Fitting a nanobody to a Bacillaceae amidase

The surface this nanobody covered on its target, an N-acetylmuramoyl-L-alanine amidase from Bacillaceae, was built mostly from loops, with helices and strands contributing the rest. It mixed aromatic rings, exposed backbone and positively charged side chains.

Target sequence: MIPDAQASKVTYGKANTRKFIVVHETDNTRSGADADAHARLQYNGNSRSASWHYTVDDKEAVQSFKHAWRCWAAGNNTGNNEGIQIEVCFNSDGNYQKAMQNAAELVAKIMKDENIPIQNVVQHNHFSGKNCPRNMREGKISWSKFITMVKNASGNAQQQK

Starting nanobody: QVQLQESGGGLVQPGGSLRLSCAASGDFSSVDRVGWYRQAPGHQRELVAVKDSGGGAGYTESVKGRFTISRDNARKMVYLQMNSLKPEDTAVYYCNALIYGDGGSIFSGPVYWGQGTQVTVSS

In silico complex, binder last:
Amino acid sequence: MIPDAQASKVTYGKANTRKFIVVHETDNTRSGADADAHARLQYNGNSRSASWHYTVDDKEAVQSFKHAWRCWAAGNNTGNNEGIQIEVCFNSDGNYQKAMQNAAELVAKIMKDENIPIQNVVQHNHFSGKNCPRNMREGKISWSKFITMVKNASGNAQQQK
Amino acid sequence: QVQLQESGGGLVQPGGSLRLSCAASGDFSSVDRVGWYRQAPGHQRELVAVKDSGGGAGYTESVKGRFTISRDNARKMVYLQMNSLKPEDTAVYYCNALIYGDGGSIFSGPVYWGQGTQVTVSS
Repeated sequence: MIPDAQASKVTYGKANTRKFIVVHETDNTRSGADADAHARLQYNGNSRSASWHYTVDDKEAVQSFKHAWRCWAAGNNTGNNEGIQIEVCFNSDGNYQKAMQNAAELVAKIMKDENIPIQNVVQHNHFSGKNCPRNMREGKISWSKFITMVKNASGNAQQQK
Repeated sequence: QVQLQESGGGLVQPGGSLRLSCAASGDFSSVDRVGWYRQAPGHQRELVAVKDSGGGAGYTESVKGRFTISRDNARKMVYLQMNSLKPEDTAVYYCNALIYGDGGSIFSGPVYWGQGTQVTVSS
């Protein structure tokens, strides 16, 4: 986790309304381009004018910023000011299906912690118009399957109401 | 390819104003994000402001309300209006431009930087 003193210099203020979860893929196929590698890029002064809350791979989810910080990854004011930004890794030495499962479990947890409904779990495309998350959009594991995985993780956690 | 050149820096008294300009050449219409960074001697380069092509702007807390980033696509210009300047704003200011990679990735597209322009705020 990046300390608050550093977060205040590399994010856009502690005023995120946390109404959305915005799902991206890194689309970085290099071997070793896992969650820890991308989190370290952010910790070490990311020169790409971007920030994001979580990076997730087949082994772990790494949180870089508290949800209240506004990260700049969505390409749109609403997504940037109101969204929790998640990057799912696509490294060649990882298991993408397992990374997707870990991401779904993380999303289900954030939904519960922040009281965010499933309809506000959206693609980066929703705010940006970009083809992201590309692999979920182009059909290897579809977006609708990902949403089913999130619902299953949420249902297991909630029990009956 | 995009090349960037900053101008408009200088010496100003506290409370004063400056407008920095960043002239782009090349394929500016493809740029997804423009930004301003600054670096003081002995410090890391830090983010000041960013603007997405989809609208909206973000600012670090230390400059919010005082600085305004804007972008003029027709003129291929990025601006930073700096008001109510403080000695702590003294730095070299850099503009940058980011193009998202295929699949909308912030990690695989190119980033272009200018050479920088000095802003000095002192009495």

Residues are numbered sequentially along each chain, without an antibody scheme. Every structure and every effect on binding here was a computational prediction, not a measurement. Each design was compared with the baseline, meaning the best design up to that point.

The first design was D32Y/Y100W. The binder's D32, in CDR1, formed a salt bridge with the target's K130, and Y100, in CDR3, lay against the same lysine. The pair yielded a looser predicted binder, with no reliable pose. Losing the charge pairing may have hurt, but the larger ring at 100 could also have been responsible.

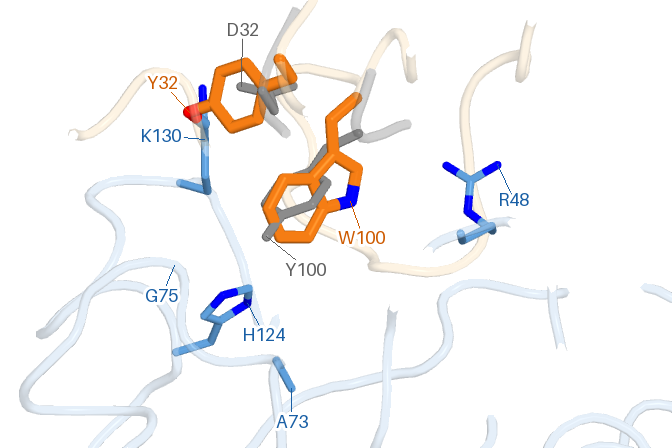
D32Y/Y100W near the target's K130 and H124, with old side chains gray, new ones orange and target residues blue. The close-ups each come from a single predicted structure, whose polar contacts are dashed; the discussion ignores those that don't recur across predictions.

G54L/S105W/S108P touched two loops. In CDR2, G54 grazed the target's G75, while in CDR3, S105 hydrogen-bonded to the backbone of T26 and S108 brushed R48. Basically, the trio pushed predicted binding far downward, and its placement became uncertain. Tryptophan removed a hydroxyl and added bulk, and proline restricts a backbone, so a distorted CDR3 was one plausible cause.

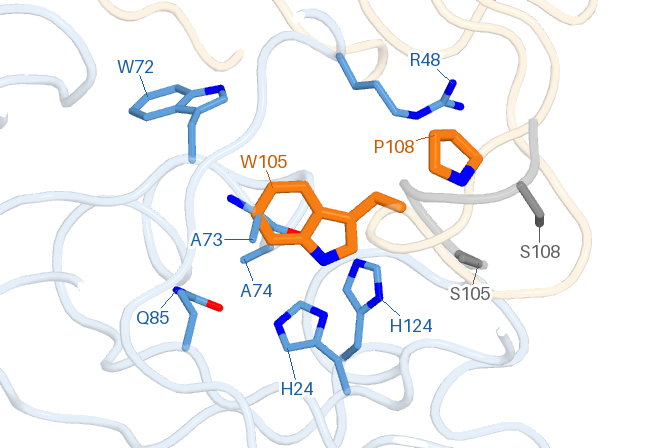
S105W and S108P laid onto the earlier design's pose, near the target's R48, W72 and H124.

Y100R replaced the ring resting on the target's K130 with a positive side chain. Under this substitution, predicted affinity held about steady, and the baseline stayed. R100 found no consistent partner, suggesting that the tyrosine's packing was dispensable, or was offset by new hydrogen bonds from the binder's A57 and N96.

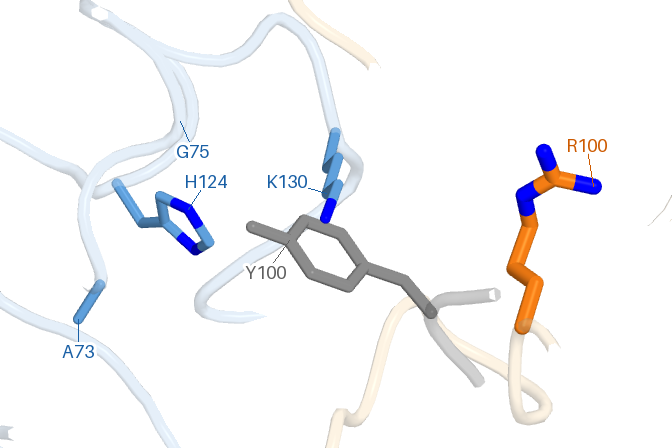
Y100R beside the target's H124 and K130.

D52I changed a CDR2 aspartate that hydrogen-bonded to the target's W72 and N80 and nestled against W72 and G75. Set against the baseline, its predicted binding was inferior, and no dependable pose emerged. Isoleucine cannot hydrogen-bond through its side chain, so this spot probably needed a polar group despite the neighboring aromatic ring.

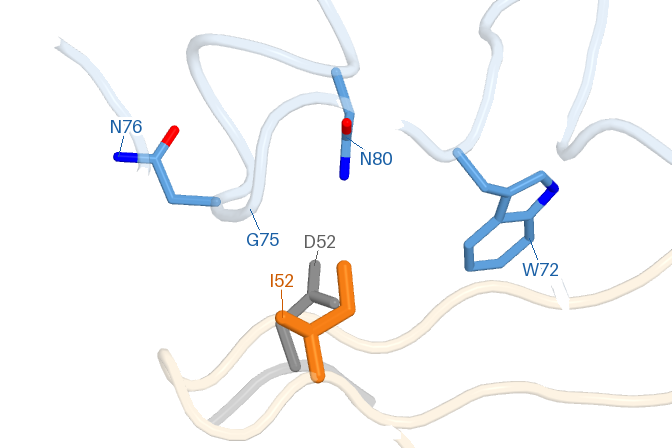
D52I among the target's W72, G75, N76 and N80.

G54Q/F107L paired the glycine beside the target's G75 with a CDR3 phenylalanine seated among T26, H38, W52 and E87. The combination was predicted to benefit binding and became the baseline. L107 kept the same neighbors, and Q54 still only skimmed G75. Meanwhile, the binder's framework L47 gained a backbone hydrogen bond with K9 and packing on V10 and T11, while V50, L98 and I106 shed some packing. The binder may have settled differently, though neither substitution could be credited alone.

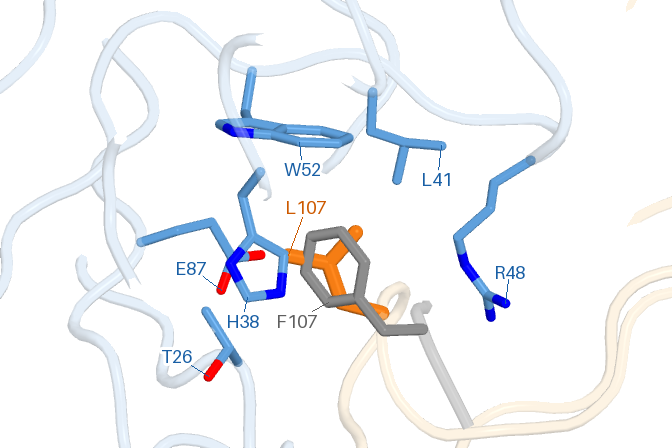
F107L among the target's T26, H38, W52 and E87.

V111Q altered a CDR3 valine leaning on the target's R48. It yielded a predicted binder roughly equivalent to the baseline and was not kept. Glutamine preserved the packing and added hydrogen bonds to the backbone of S47 and S49. These perhaps only repaid the cost of taking polar groups out of water.

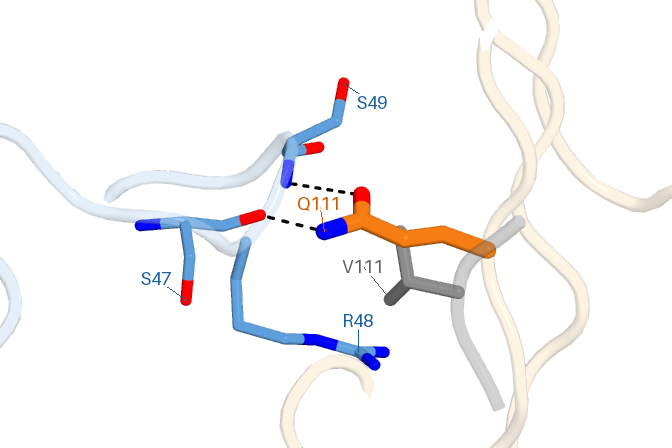
V111Q beside the target's S47, R48 and S49.

G56L put a side chain on a CDR2 glycine in faint contact with the target's W72 and N77. This pushed predicted binding downward. Leucine packed against W72, N76 and N77, but the binder's D52 lost its packing on W72 and G75. The added bulk may have displaced a more useful neighbor.

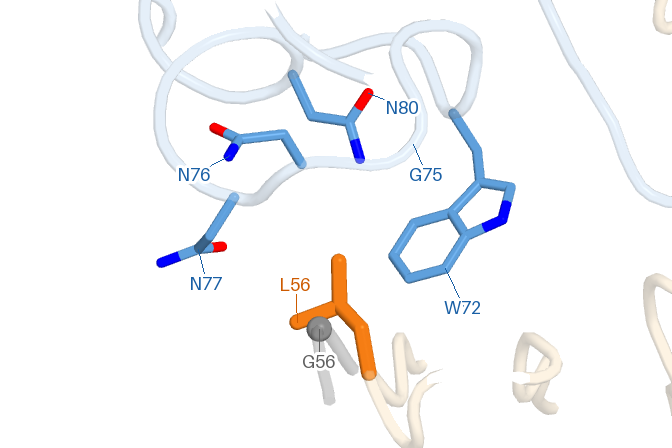
G56L near the target's W72, N76 and N77.

Q54R/G56R placed two arginines in CDR2, where the old residues lightly met the target's G75, W72 and N77. Under the pair, predicted affinity fell steeply, leaving no trustworthy pose. Crowding at 56 would fit the leucine result, though extra positive charge facing an already basic surface might also have contributed.

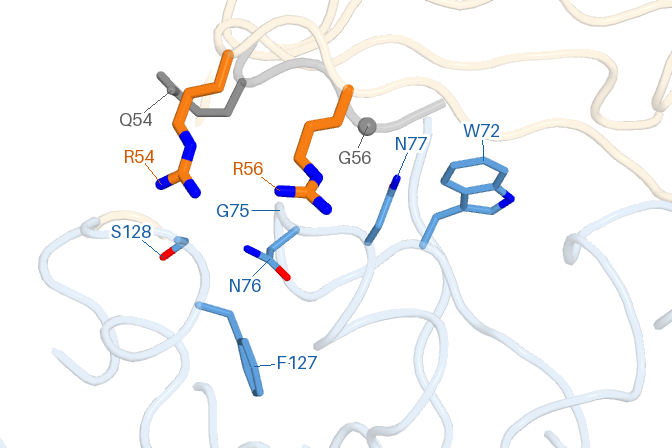
Q54R/G56R near the target's W72, G75, N77 and F127.

V50I/G58I/G104S enlarged three residues. In CDR2, V50 rested on the target's W72 and G58 grazed Y12 and W72, while in CDR3, G104 made a backbone hydrogen bond to H124. Compared with the baseline, predicted binding was far inferior, and the binder could not be placed with confidence. Either glycine may have provided necessary room or flexibility, but the three effects could not be separated.

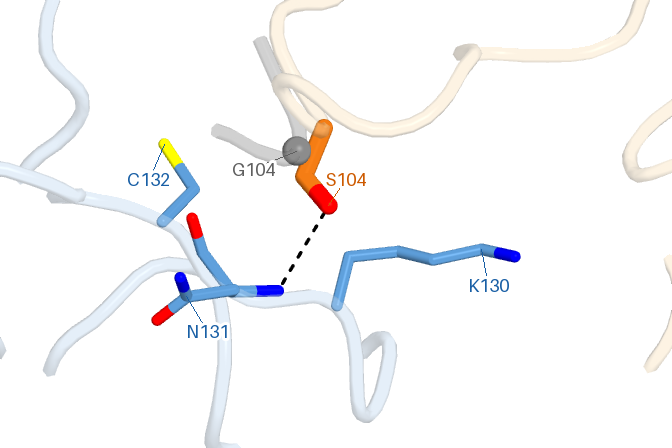
G104S near the target's K130, N131 and C132.

R33L/G104H revisited that CDR3 glycine, with its bond to the target's H124, and changed a CDR1 arginine that both packed against S49 and W72 and hydrogen-bonded to their backbones. The pair was predicted to be detrimental to binding. L33 packed on S49, A50 and W72 without those hydrogen bonds, and H104 lay against K130 and N131 without the link to H124. Either loss could have mattered.

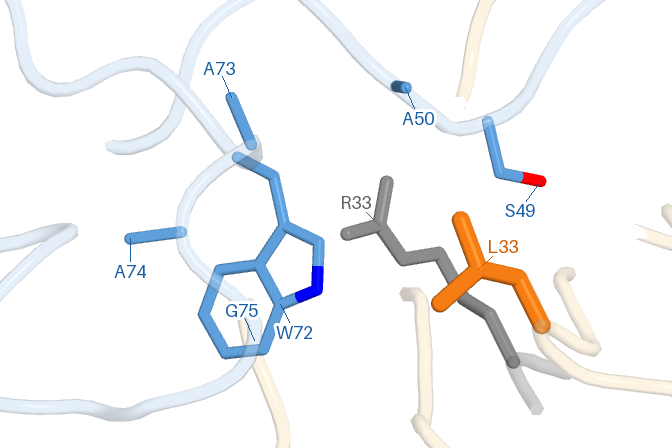
R33L beside the target's S49, A50 and W72.

G109F added a ring to a CDR3 glycine whose backbone hydrogen-bonded to the target's R48. It yielded a much looser predicted binder. The bond survived, but the ring gained no packing, and the binder's I106 lost touch with A73. These small shifts hardly explained so large a drop; the loop may have needed glycine's conformational freedom.

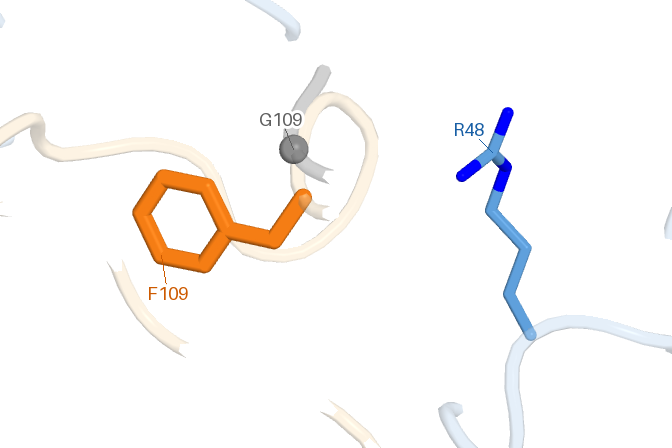
G109F beside the target's R48.

Y59R changed a CDR2 tyrosine that just reached the target's Y12. Basically, it moved predicted binding nowhere, and the baseline stood. Arginine only brushed Y12 and W72, consistent with a peripheral position.

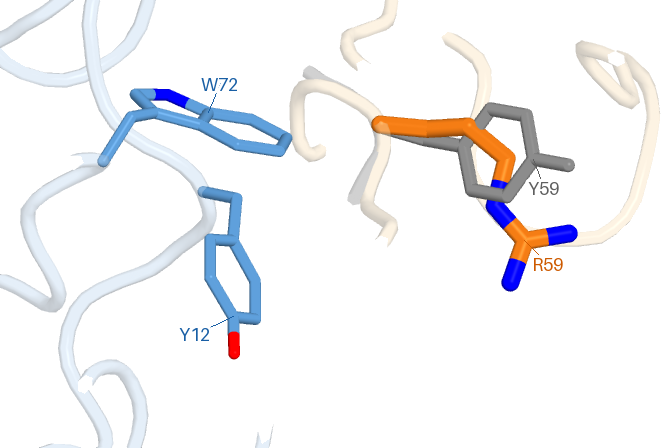
Y59R near the target's Y12 and W72.

R33F returned to the CDR1 arginine that packed on the target's S49 and W72 and bonded to their backbones. Under this substitution alone, predicted affinity rose sharply, making it the baseline. Phenylalanine gave up those bonds and packed against W72 and G75, while the binder's Q54 gained hydrogen bonds to the backbone of G75 and F127. A flat ring probably suited this tryptophan and glycine patch, and removing a positive charge may have helped. Leucine had removed that charge too, but its pairing with G104H prevented a clean comparison.

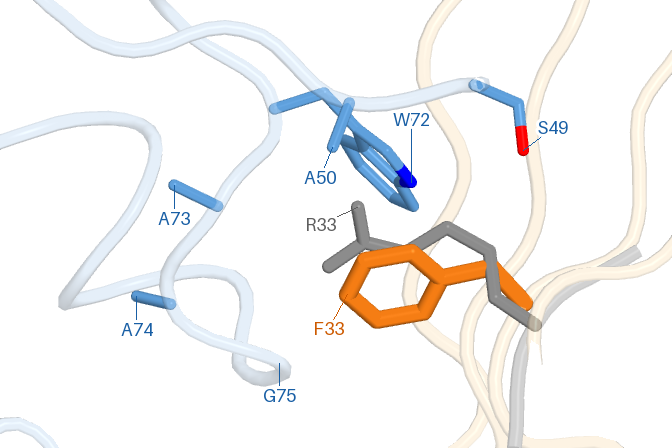
R33F beside the target's W72 and G75.

A57V/D102E/S108T made three modest enlargements. In CDR2, A57 skimmed the target's W72 and N77; in CDR3, D102 scarcely reached R134 and S108 lay against D27. Set against the baseline, predicted binding was superior, and all three were carried forward. V57 made a backbone hydrogen bond to N77, E102 formed a salt bridge with R134, and T108 packed on N28. Glutamate's extra reach offered an appealing explanation, although it was never tested alone.

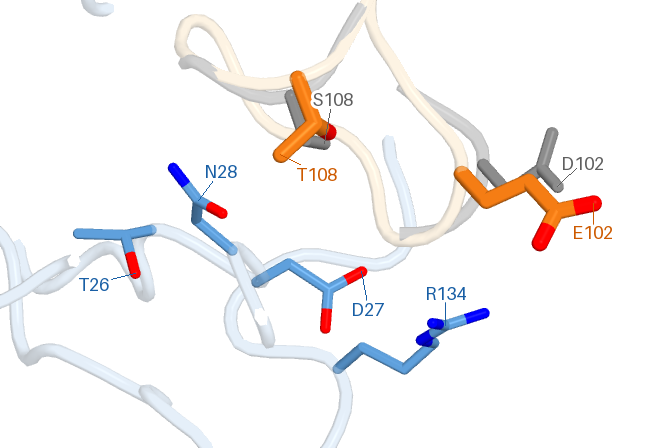
D102E and S108T with the target's R134, D27 and N28.

N96R lengthened an asparagine at the base of CDR3 that hydrogen-bonded to the target's S49. It was predicted to be strongly detrimental to binding. Arginine kept that bond, added others to the backbone of S47 and R48, and packed on R48 and S49. However, the binder's D52 and Q54 lost their hydrogen bonds to the backbone of N76 and G75, respectively. The long, positive side chain beside R48 may have nudged the binder off its CDR2 contacts.

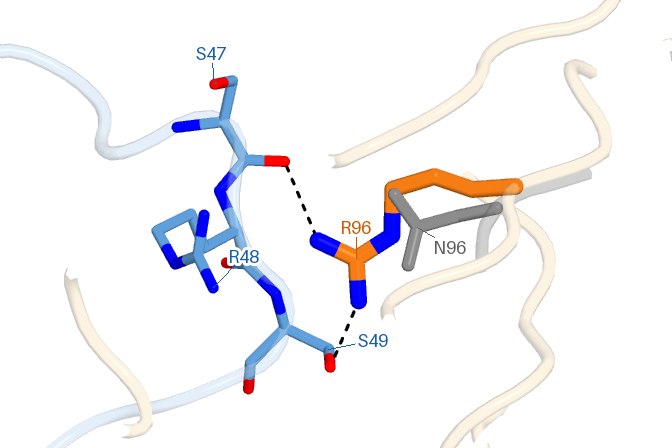
N96R beside the target's S47, R48 and S49.

The best design overall carried R33F/G54Q/A57V/D102E/F107L/S108T. It had a confidently modelled interface and was predicted to bind far better than the starting nanobody.

Final sequence: QVQLQESGGGLVQPGGSLRLSCAASGDFSSVDFVGWYRQAPGHQRELVAVKDSQGGVGYTESVKGRFTISRDNARKMVYLQMNSLKPEDTAVYYCNALIYGEGGSILTGPVYWGQGTQVTVSS

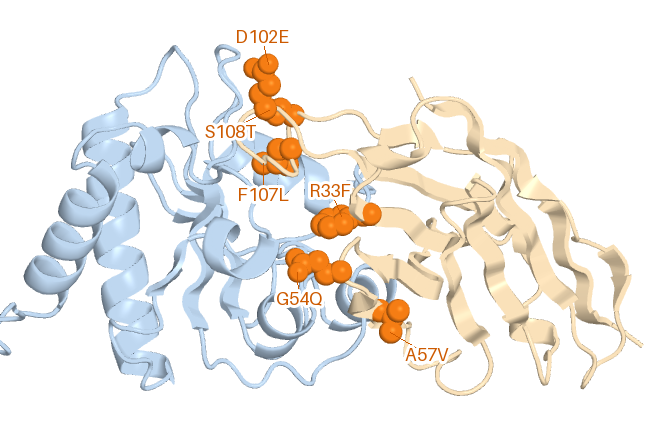
The final complex, with the target pale blue, the binder pale orange and side chains that differ from the start as orange spheres.

Around the target's W72 and G75, the predictions favored an aromatic ring at binder position 33, the clearest single gain, alongside polar D52 and Q54 reaching for exposed backbone. In CDR3, the favored design seated hydrophobic I106 and L107 against the target's W52 and tied S105 to the backbone of T26. Acidic residues at 32 and 102 paired with the target's K130 and R134, although neither was tested in isolation. Binder positions 59, 100 and 111 tolerated the polar replacements tried.

The predictions argued against a hydrophobic replacement for D52, arginine at 96, and bulk at glycines 56 and 109. They also favored keeping G104, on weaker evidence, since it was only changed in combination. Extra contacts at one residue were a poor guide to predicted binding, especially when the binder's hold on the target's W72 to N76 loop loosened in exchange.